# Substitutions in a minibinder directed at a RimJ/RimL N-acetyltransferase

The starting design was a 63-residue minibinder that lay with two helices and a C-terminal tail against its target, a RimJ/RimL family protein N-acetyltransferase from Streptacidiphilus. All structures and outcomes described here were computed, and none was measured in an experiment.

Target sequence: MEHGAEEILTHERVVLTRWRGDQLDELTLLVDGALERLKPFMPWARTHSREGIASYLAQADADWASGAAYNYAIREGAVDAPVLGSCSMMARIGEGGWEIGYWIHQGGGGRGLVTMAAAALTRQAFALPGTTRVEIHHDALNHASGAVPARLGFAEVERRADPEPGRETVVWRMECQAAADSSG

Starting binder sequence: MSRIQETRKLVRELIALEDEYDAIKASDPGGNGNAERMAELEREIARVTAQLFYLFMSMAVAV

A model of the two together, with the target as the first chain:
């Protein structure tokens, strides 16, 4: 019985490989190399540690085993190419729904790799049994994040206000057709 | 709960833990009277930091 995501996904120039516990050094280097760009979004990032990154990899494996989330390293061209970023599909928006997240290191930016990664994850999500929709959620202030779902043909379906002024989450959705005939 | 709300909740928790840690350090620079509590705070700070890191790895952030 097929019950989980593929461990390697390919789409155009992007290759997505499951994060594994033995990639601690690799993920640490990726994060350290992106730290200055991460700080405005994560002021606490200064306190990240190798132990915390190891904890993330352990949780990623547990989530893979349970089906709660499928977390991938983003690479270009080959399964052994340098890791350029990360992306995920997560079972956190209710039955039949997958939420997609992504980010990429500076060296991968501007080449459409994030859009290709999101496309690959969207296809993978709809290949899993019972998927009715895929969503991308982003902070309204991060306009670049909204360009990805727009390019992929997602529809903006909601803007969710935070009680604090000026904070808003934008929700983009792609639905499986309501008829039983889902093209795949 | 939105990613913004989840982040805010975890950041508040982290700040509270770090504030207690710093207060103990200021009042007991040698750490002799508070070693167990300090170690517990270090573990809790690590846990919350890992949760914030997981949340970041899962967010849709484009350049």
């Amino acid at each position: 019985m097929e019950h989980g995501a593929e461990e390697i996904l390919t789409h155009e120039r992007v290759v997505l490989t499951r994060w594994r516990g033995d990639q601690l050094d690799e993920l640490t280097l990726l994060v350290d190399g992106a730290l200055e760009r991460l700080k405005p979004f994560m002021p606490w990032a200064r306190t990240h540690s190798r132990e915390g990154i190891a904890s993330y990899l352990a949780q990623a494996d547990a989530d893979w085993a349970s089906g709660a989330a499928y977390n991938y390293a983003i690479r270009e061209g080959a399964v052994d190419a340098p890791v350029l970023g990360s992306c995920s599909m997560m079972a956190r928006i209710g039955e039949g729904g997958w939420e997609i997240g992504y980010w990429i290191h500076q060296g991968g930016g501007g080449r459409g790799l994030v859009t290709m990664a999101a496309a690959a994850l969207t296809r993978q999500a709809f290949a899993l049994p019972g998927t009715t929709r895929v969503e991308i959620h982003h902070d309204a202030l991060n306009h670049a994040s909204g360009a990805v779902p727009a390019r992929l043909g997602f529809a903006e379906v909601e803007r969710r206000a935070d009680p604090e002024p000026g904070r808003e989450t934008v929700v983009w959705r792609m639905e499986c057709q309501a008829a039983a005939d889902s093209s795949g | 709960m939105s990613r913004i709300q989840e982040t805010r909740k975890l950041v508040r928790e982290l700040i509270a833990l770090e504030d207690e840690y710093d207060a103990i350090k200021a009042s007991d620079p040698g750490g002799n009277g508070n070693a167990e509590r300090m170690a517990e705070l270090e573990r809790e700070i690590a846990r919350v930091t890992a949760q914030l890191f997981y949340l970041f790895m899962s967010m849709a952030v484009a350049v």

Helix 1 of the binder ran past a charged surface that included target Arg92, Glu99, Asp139 and Asp162. Helix 2 placed Phe53, Phe56 and Met57 among hydrophobic target residues, including Val31, Leu38, Trp44 and Trp103. The backbone of the tail formed hydrogen bonds with target Tyr102 and Ser145. Each candidate was made from, and compared with, the best design up to that point, termed the working design.

## The end of helix 2 and the start of helix 1

The predicted effect of S58T on binding was favorable. At the end of helix 2, Ser58 had rested against target Met90. Threonine kept that contact and added hydrogen bonds to target Arg92, including through the backbone, although binder Glu6 lost its salt bridge to that arginine. The branched side chain may have held the hydroxyl in a more useful orientation. S58T was carried forward.

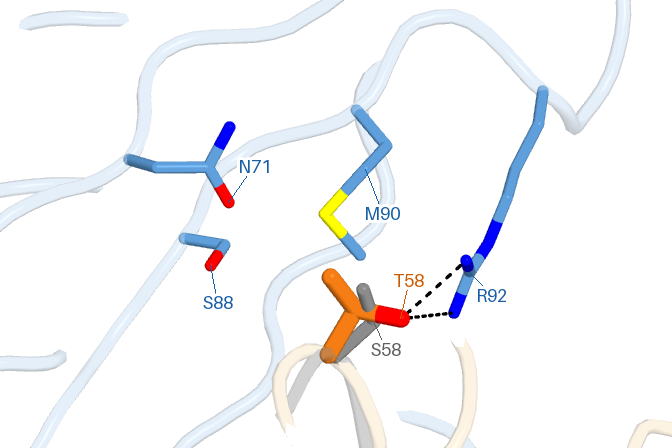
S58T is shown with the old side chain in gray, the new one in orange, and target residues, including Met90 and Arg92, in blue. Here and below, any dashes link polar atoms that lie close in one sampled model; the discussion ignores those that don't recur across predictions.

Given T7W and R8H in helix 1, the binder was expected to bind no differently. Trp7 retained the threonine's contact with target Trp44 and also reached Pro43. His8 gave up the arginine's salt bridge to target Glu164, lying instead against that residue and Pro165. Added packing may have offset the lost charge pair, and neither substitution was kept.

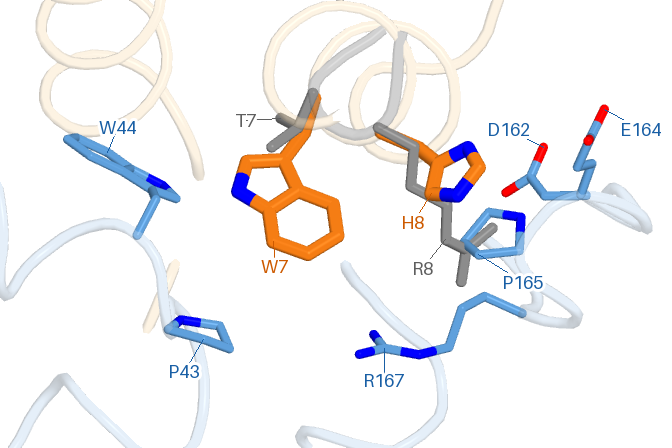
T7W and R8H are shown with target Pro43, Trp44, Glu164 and Pro165.

The R3E and T7W candidate was predicted to show weaker binding than the working design. Binder Arg3 had formed a salt bridge with target Glu99 and a hydrogen bond to the backbone of Arg92. Glutamate lost both and brought a negative charge close to Glu99, while binder Trp7 now met target Phe41 and Met42 instead of Trp44. Repulsion was a plausible cause, although the substitutions were not separated.

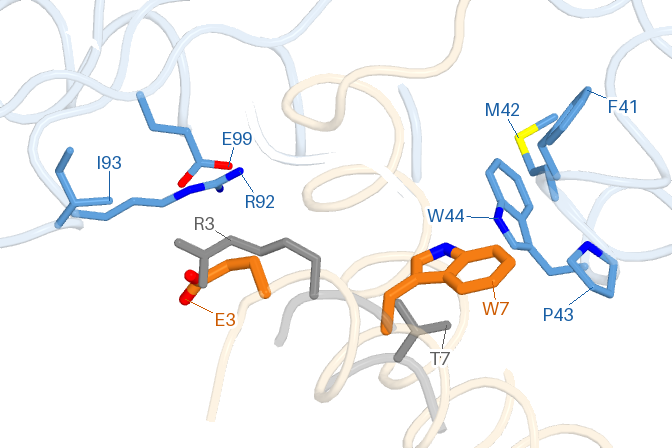
R3E and T7W are shown with target Phe41, Met42, Arg92 and Glu99.

## The hydrophobic face and its flanks

For the binder carrying L14F and F56N, the modelled association was disfavored relative to the working design. Leu14 in helix 1 had only grazed target Thr47, and phenylalanine there found no stable partner. Phe56 in helix 2 had nestled among target Val31, Leu38, Met42, Trp44, Ala45 and Trp103, of which asparagine reached only Met42 and Trp44. Placing a small polar amide in this nonpolar pocket was the likelier source of the loss.

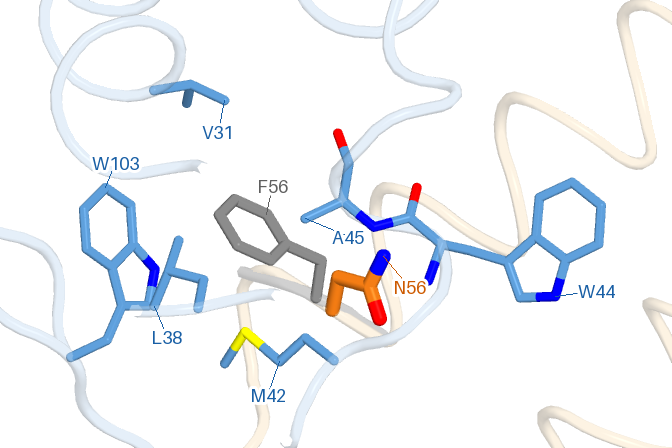
F56N is shown with target Val31, Leu38, Met42, Trp44 and Trp103.

With V11D, the binder was computed to hold the target about as firmly as before. In helix 1, the marginal contact of Val11 with target Trp44 gave way to a salt bridge with Arg46. Such a pair may do little more than repay the cost of removing water from its charges. The working design was unchanged.

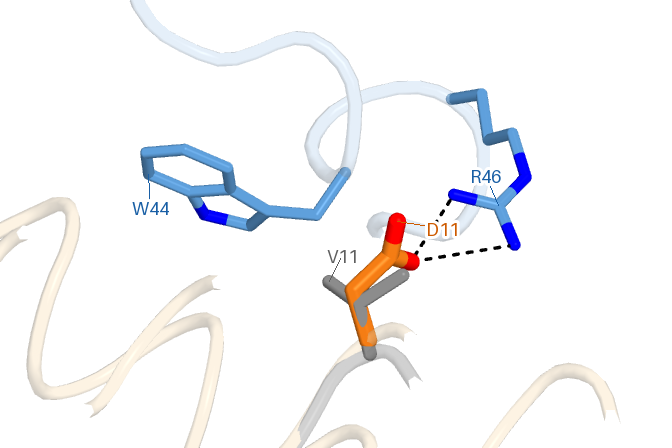
V11D is shown with target Trp44 and Arg46.

The R3L and A62L candidate's predicted engagement with the target weakened. Binder Leu3 still touched target Arg92 but could supply neither the hydrogen bond to its backbone nor the salt bridge to Glu99. In the tail, Leu62 preserved the alanine's contacts and extended to target Tyr102 and Val114. The visible losses thus lay at position 3, though this pair alone could not assign the cause.

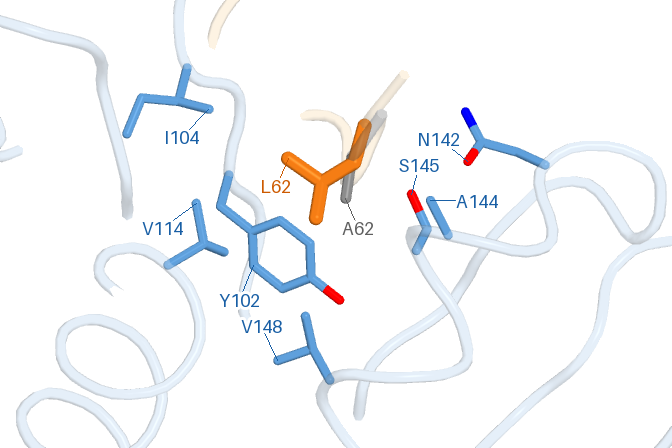
A62L is shown with target Tyr102, Val114, Ala144 and Ser145.

The computed effect of I4N with V61Y on binding was neutral. In helix 1, Asn4 replaced the isoleucine's packing against target Asp139 with a hydrogen bond. In the tail, Val61 had touched target Phe41 and Met42, whereas tyrosine touched Phe41 and Trp103. Backbone bonding to target Tyr102 persisted, and the exchanges appeared roughly even. Neither was retained.

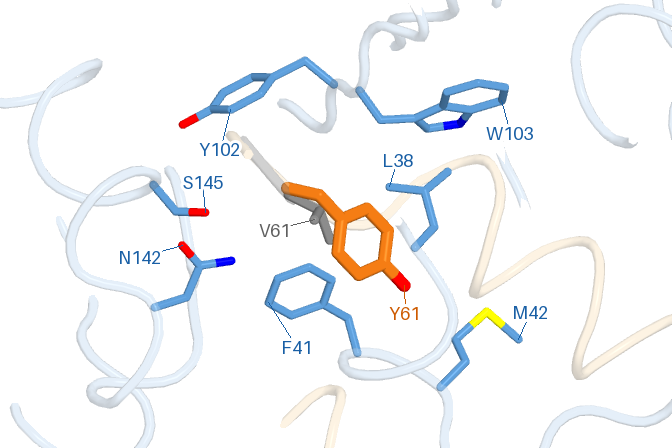
V61Y is shown with target Phe41, Met42, Tyr102 and Trp103.

Given L52W and F56I in helix 2, the binder was expected to bind about as well as the working design. Position 52 shifted from target Trp44 to Ala45, and Ile56 kept only Met42 from the phenylalanine's pocket. Elsewhere, binder Leu14 gained contact with target Trp44, and binder Met57 gained a backbone hydrogen bond to Trp103. These adjustments, with position 56 still hydrophobic, may have compensated for the lost packing. The pair was not adopted.

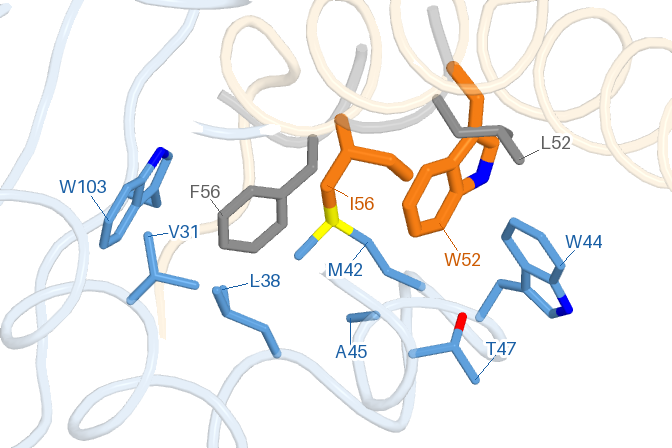
L52W and F56I are shown with target Met42, Trp44, Ala45 and Trp103.

The L14H and V61S candidate showed predicted binding on par with the working design, which stayed in place. His14 lost the leucine's glancing contact with target Thr47. Ser61 lost the valine's packing against target Phe41 and Met42 but maintained backbone bonding to Tyr102. Together with the tyrosine candidate, this suggested that the main chain mattered more than the side chain at position 61.

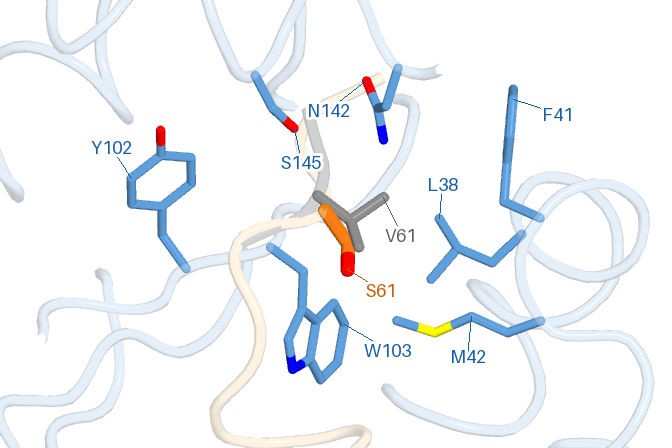
V61S is shown with target Phe41, Met42 and Tyr102.

## Charged surfaces beside helix 1 and the tail

For the binder carrying R3D, the computed association was disfavored relative to the working design. Aspartate formed a salt bridge with target Arg92, but it lost the arginine's hydrogen bond to that residue's backbone and faced Glu99 with a like charge. This single substitution echoed the candidate containing R3E, suggesting that an acid near Glu99 cost more than pairing with Arg92 returned.

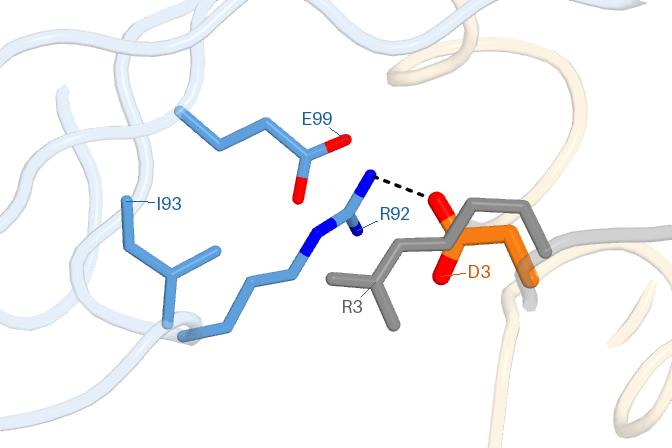
R3D is shown with target Arg92, Ile93 and Glu99.

With R8E and R12F in helix 1, the modelled binder held the target about as firmly. Glu8 turned a salt bridge with target Glu164 into an approach between like charges, and Phe12 lost the arginine's faint contact with the same residue. The contacts did not explain why this went unpenalized. The pair was not carried forward.

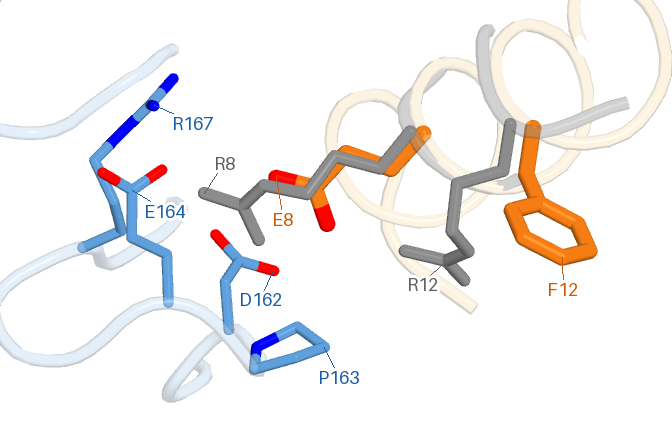
R8E and R12F are shown with target Asp162, Pro163, Glu164 and Arg167.

For the L14S and V63D candidate, predicted engagement with the target declined. Ser14 had no lasting contact where leucine had brushed target Thr47. At the binder's C terminus, aspartate traded the valine's packing against target Arg37 and Phe41 for a salt bridge to Arg37. Binder Phe56 also parted from target Trp44, and binder Arg3 lost its hydrogen bond to Arg92. The new charge pair apparently did not cover these losses.

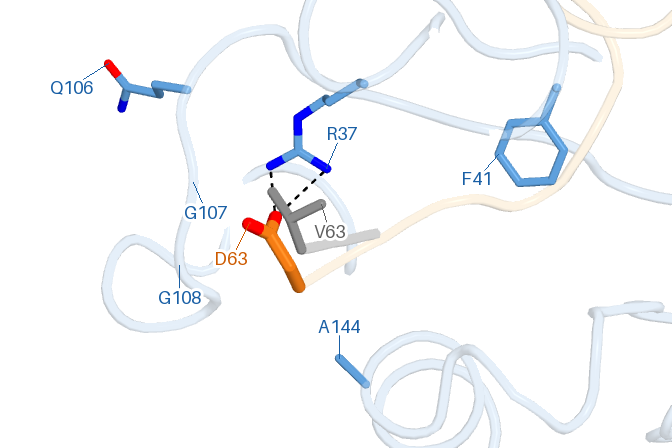
V63D is shown with target Arg37 and Phe41.

The predicted effect of A60G with V63F on binding was unfavorable. Binder Ala60 had leaned on target Tyr102 and bonded through its backbone to Ser145, whereas glycine only skimmed these residues and Gly101. Binder Phe63 stayed against target Arg37 but exchanged Phe41 for Leu38. Glycine removes a methyl group and frees the backbone, so it may have loosened the tail, although a cost from V63F could not be excluded.

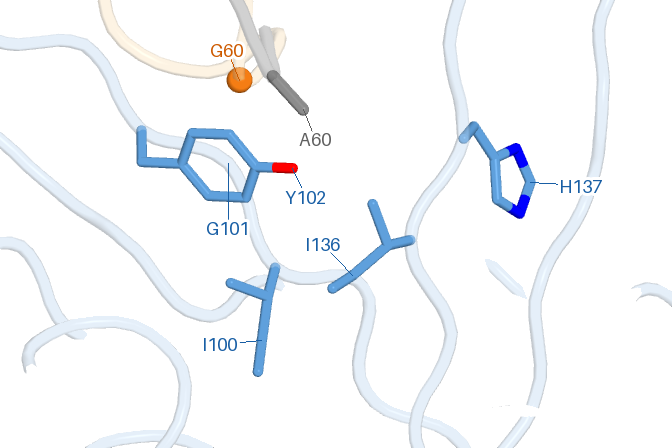
A60G is shown with target Ile100, Gly101 and Tyr102.

## The length of helix 1 and the pocket beside the tail

Given R3A and E18V, the binder was expected to bind the target better. Ala3 gave up the arginine's polar bonds and scarcely reached target Arg92, but it also removed a positive charge from beside that residue. Val18 lightly touched target Thr47, where glutamate had made no consistent contact. Binder Ile4 meanwhile moved from target Asp139 onto His137, His138 and Thr169.

A small neutral residue at position 3 may have let the helix settle in a way that leucine and the acids did not. However, Ile4 had made a similar move in the weaker R3E and T7W candidate, and the contribution of E18V was not isolated. Both substitutions entered the working design.

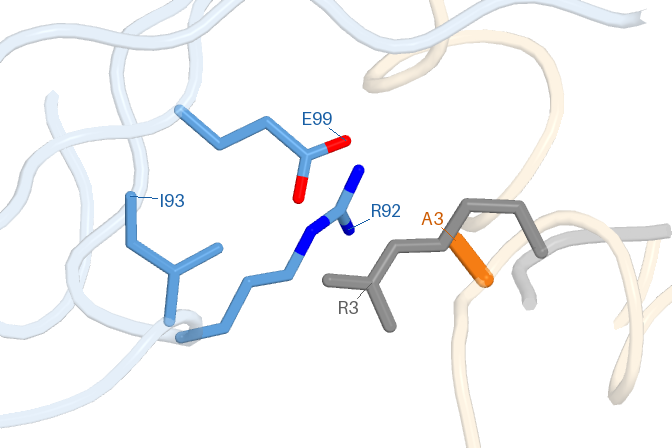
R3A is shown with target Arg92, Ile93 and Glu99.

The I24L and K25A candidate was predicted to bind more weakly than the new working design. Neither helix 1 position engaged the target steadily before or after substitution. Elsewhere, binder Ile4 lost target His137 and binder Met57 gained Trp19. These contacts offered no clear explanation, leaving an indirect effect on the binder's shape as one possibility.

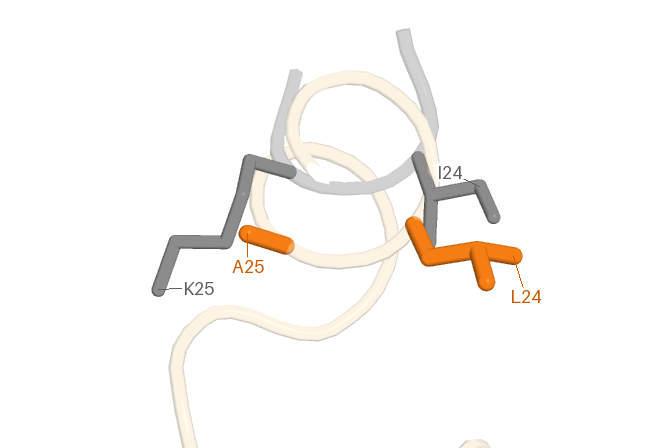
I24L and K25A are shown, with no target residue near enough to be drawn.

For the binder carrying V11D and A62I, the modelled association was favored over the working design. Asp11 lay against target Pro43, as valine had, and binder Ile15 joined it there. In the tail, Ile62 kept the alanine's contact with target Ala144 and its backbone bond to Ser145, adding packing against Tyr102 and Ser145 and a backbone hydrogen bond to Asn142. Better filling of this pocket was the likelier reason, since V11D alone had been neutral, albeit in an earlier working design. Both substitutions were carried forward.

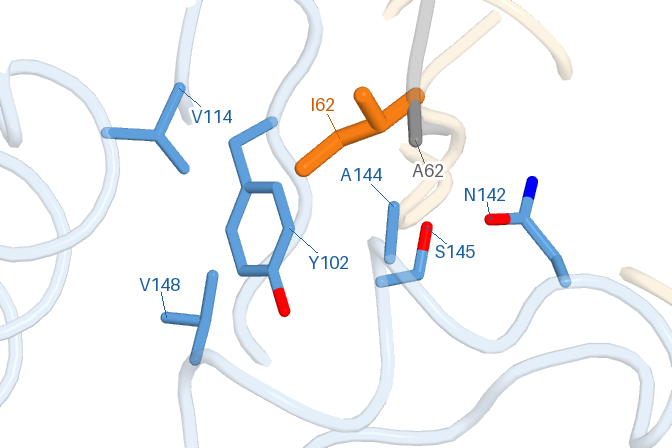
A62I is shown with target Tyr102, Asn142, Ala144 and Ser145.

With Q5M and R8K in helix 1, the binder was predicted to hold the target much as before. Met5 added target Asp162 to the glutamine's contact with Pro163. Lys8 preserved the salt bridges to target Asp139 and Asp162 and remained near the like-charged Arg167, though no longer packed against it. Conservation of the charge pairs probably accounted for the result, and the working design was retained.

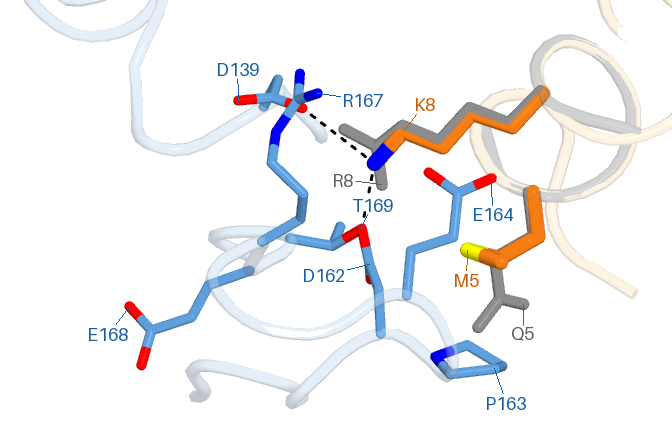
Q5M and R8K are shown with target Asp139, Asp162, Pro163 and Arg167.

The I62L candidate's computed engagement with the target remained steady. Leucine reproduced the isoleucine's packing and backbone hydrogen bonds and also reached target Trp103 and Val114. The pocket appeared to accept either isomer, with no evident return on the extra reach. Isoleucine was kept.

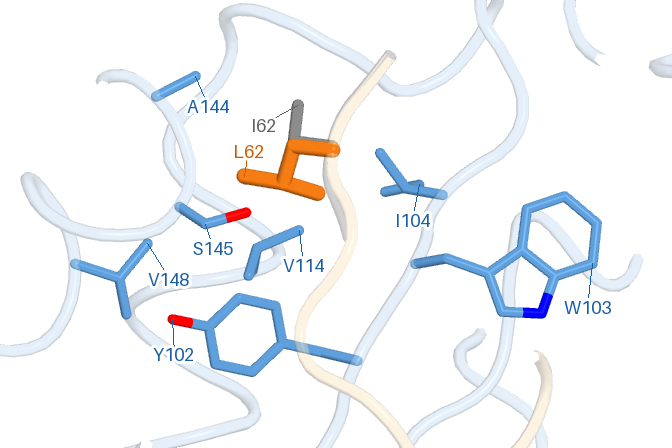
I62L is shown with target Tyr102, Trp103, Val114, Ala144 and Ser145.

## The interface as a whole

The best design overall combined R3A, V11D, E18V, S58T and A62I. It was predicted to bind far better than the starting design, and its interface was modelled with confidence.

Final binder sequence: MSAIQETRKLDRELIALVDEYDAIKASDPGGNGNAERMAELEREIARVTAQLFYLFMTMAVIV

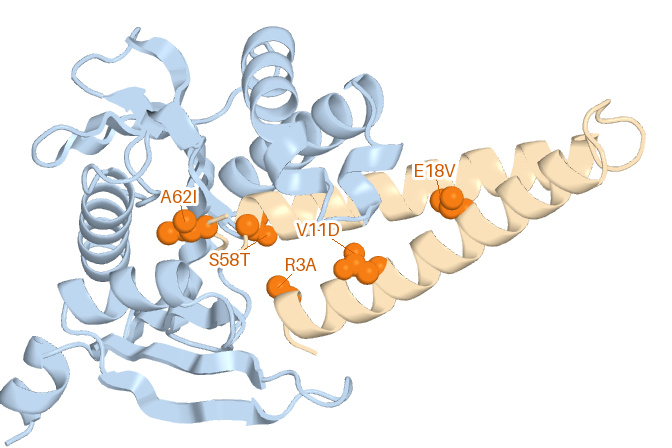
The final complex is shown with the target in pale blue, the binder in pale orange, and side chains that differ from the start as orange spheres.

The predictions favored a hydrophobic face on helix 2, with Leu52, Phe53, Phe56 and Met57 covering the target surface around Trp44 and Trp103, and threonine at position 58 bonding to target Arg92. In the tail, they favored backbone pairing of positions 59 and 61 with target Tyr102, alanine at 60, and isoleucine or leucine at 62. On helix 1, the preferred arrangement had alanine at 3, introduced together with valine at 18, and Ile4 against target His137 and His138. Binder positions 8, 11 and 61 tolerated quite different side chains, and a new salt bridge was no guarantee of improvement.

The predictions argued against an acidic residue at binder position 3. On the less certain evidence of paired substitutions, they also disfavored leucine at 3, a small polar residue at 56, glycine at 60, aspartate or phenylalanine in place of Val63, and the combination of I24L with K25A.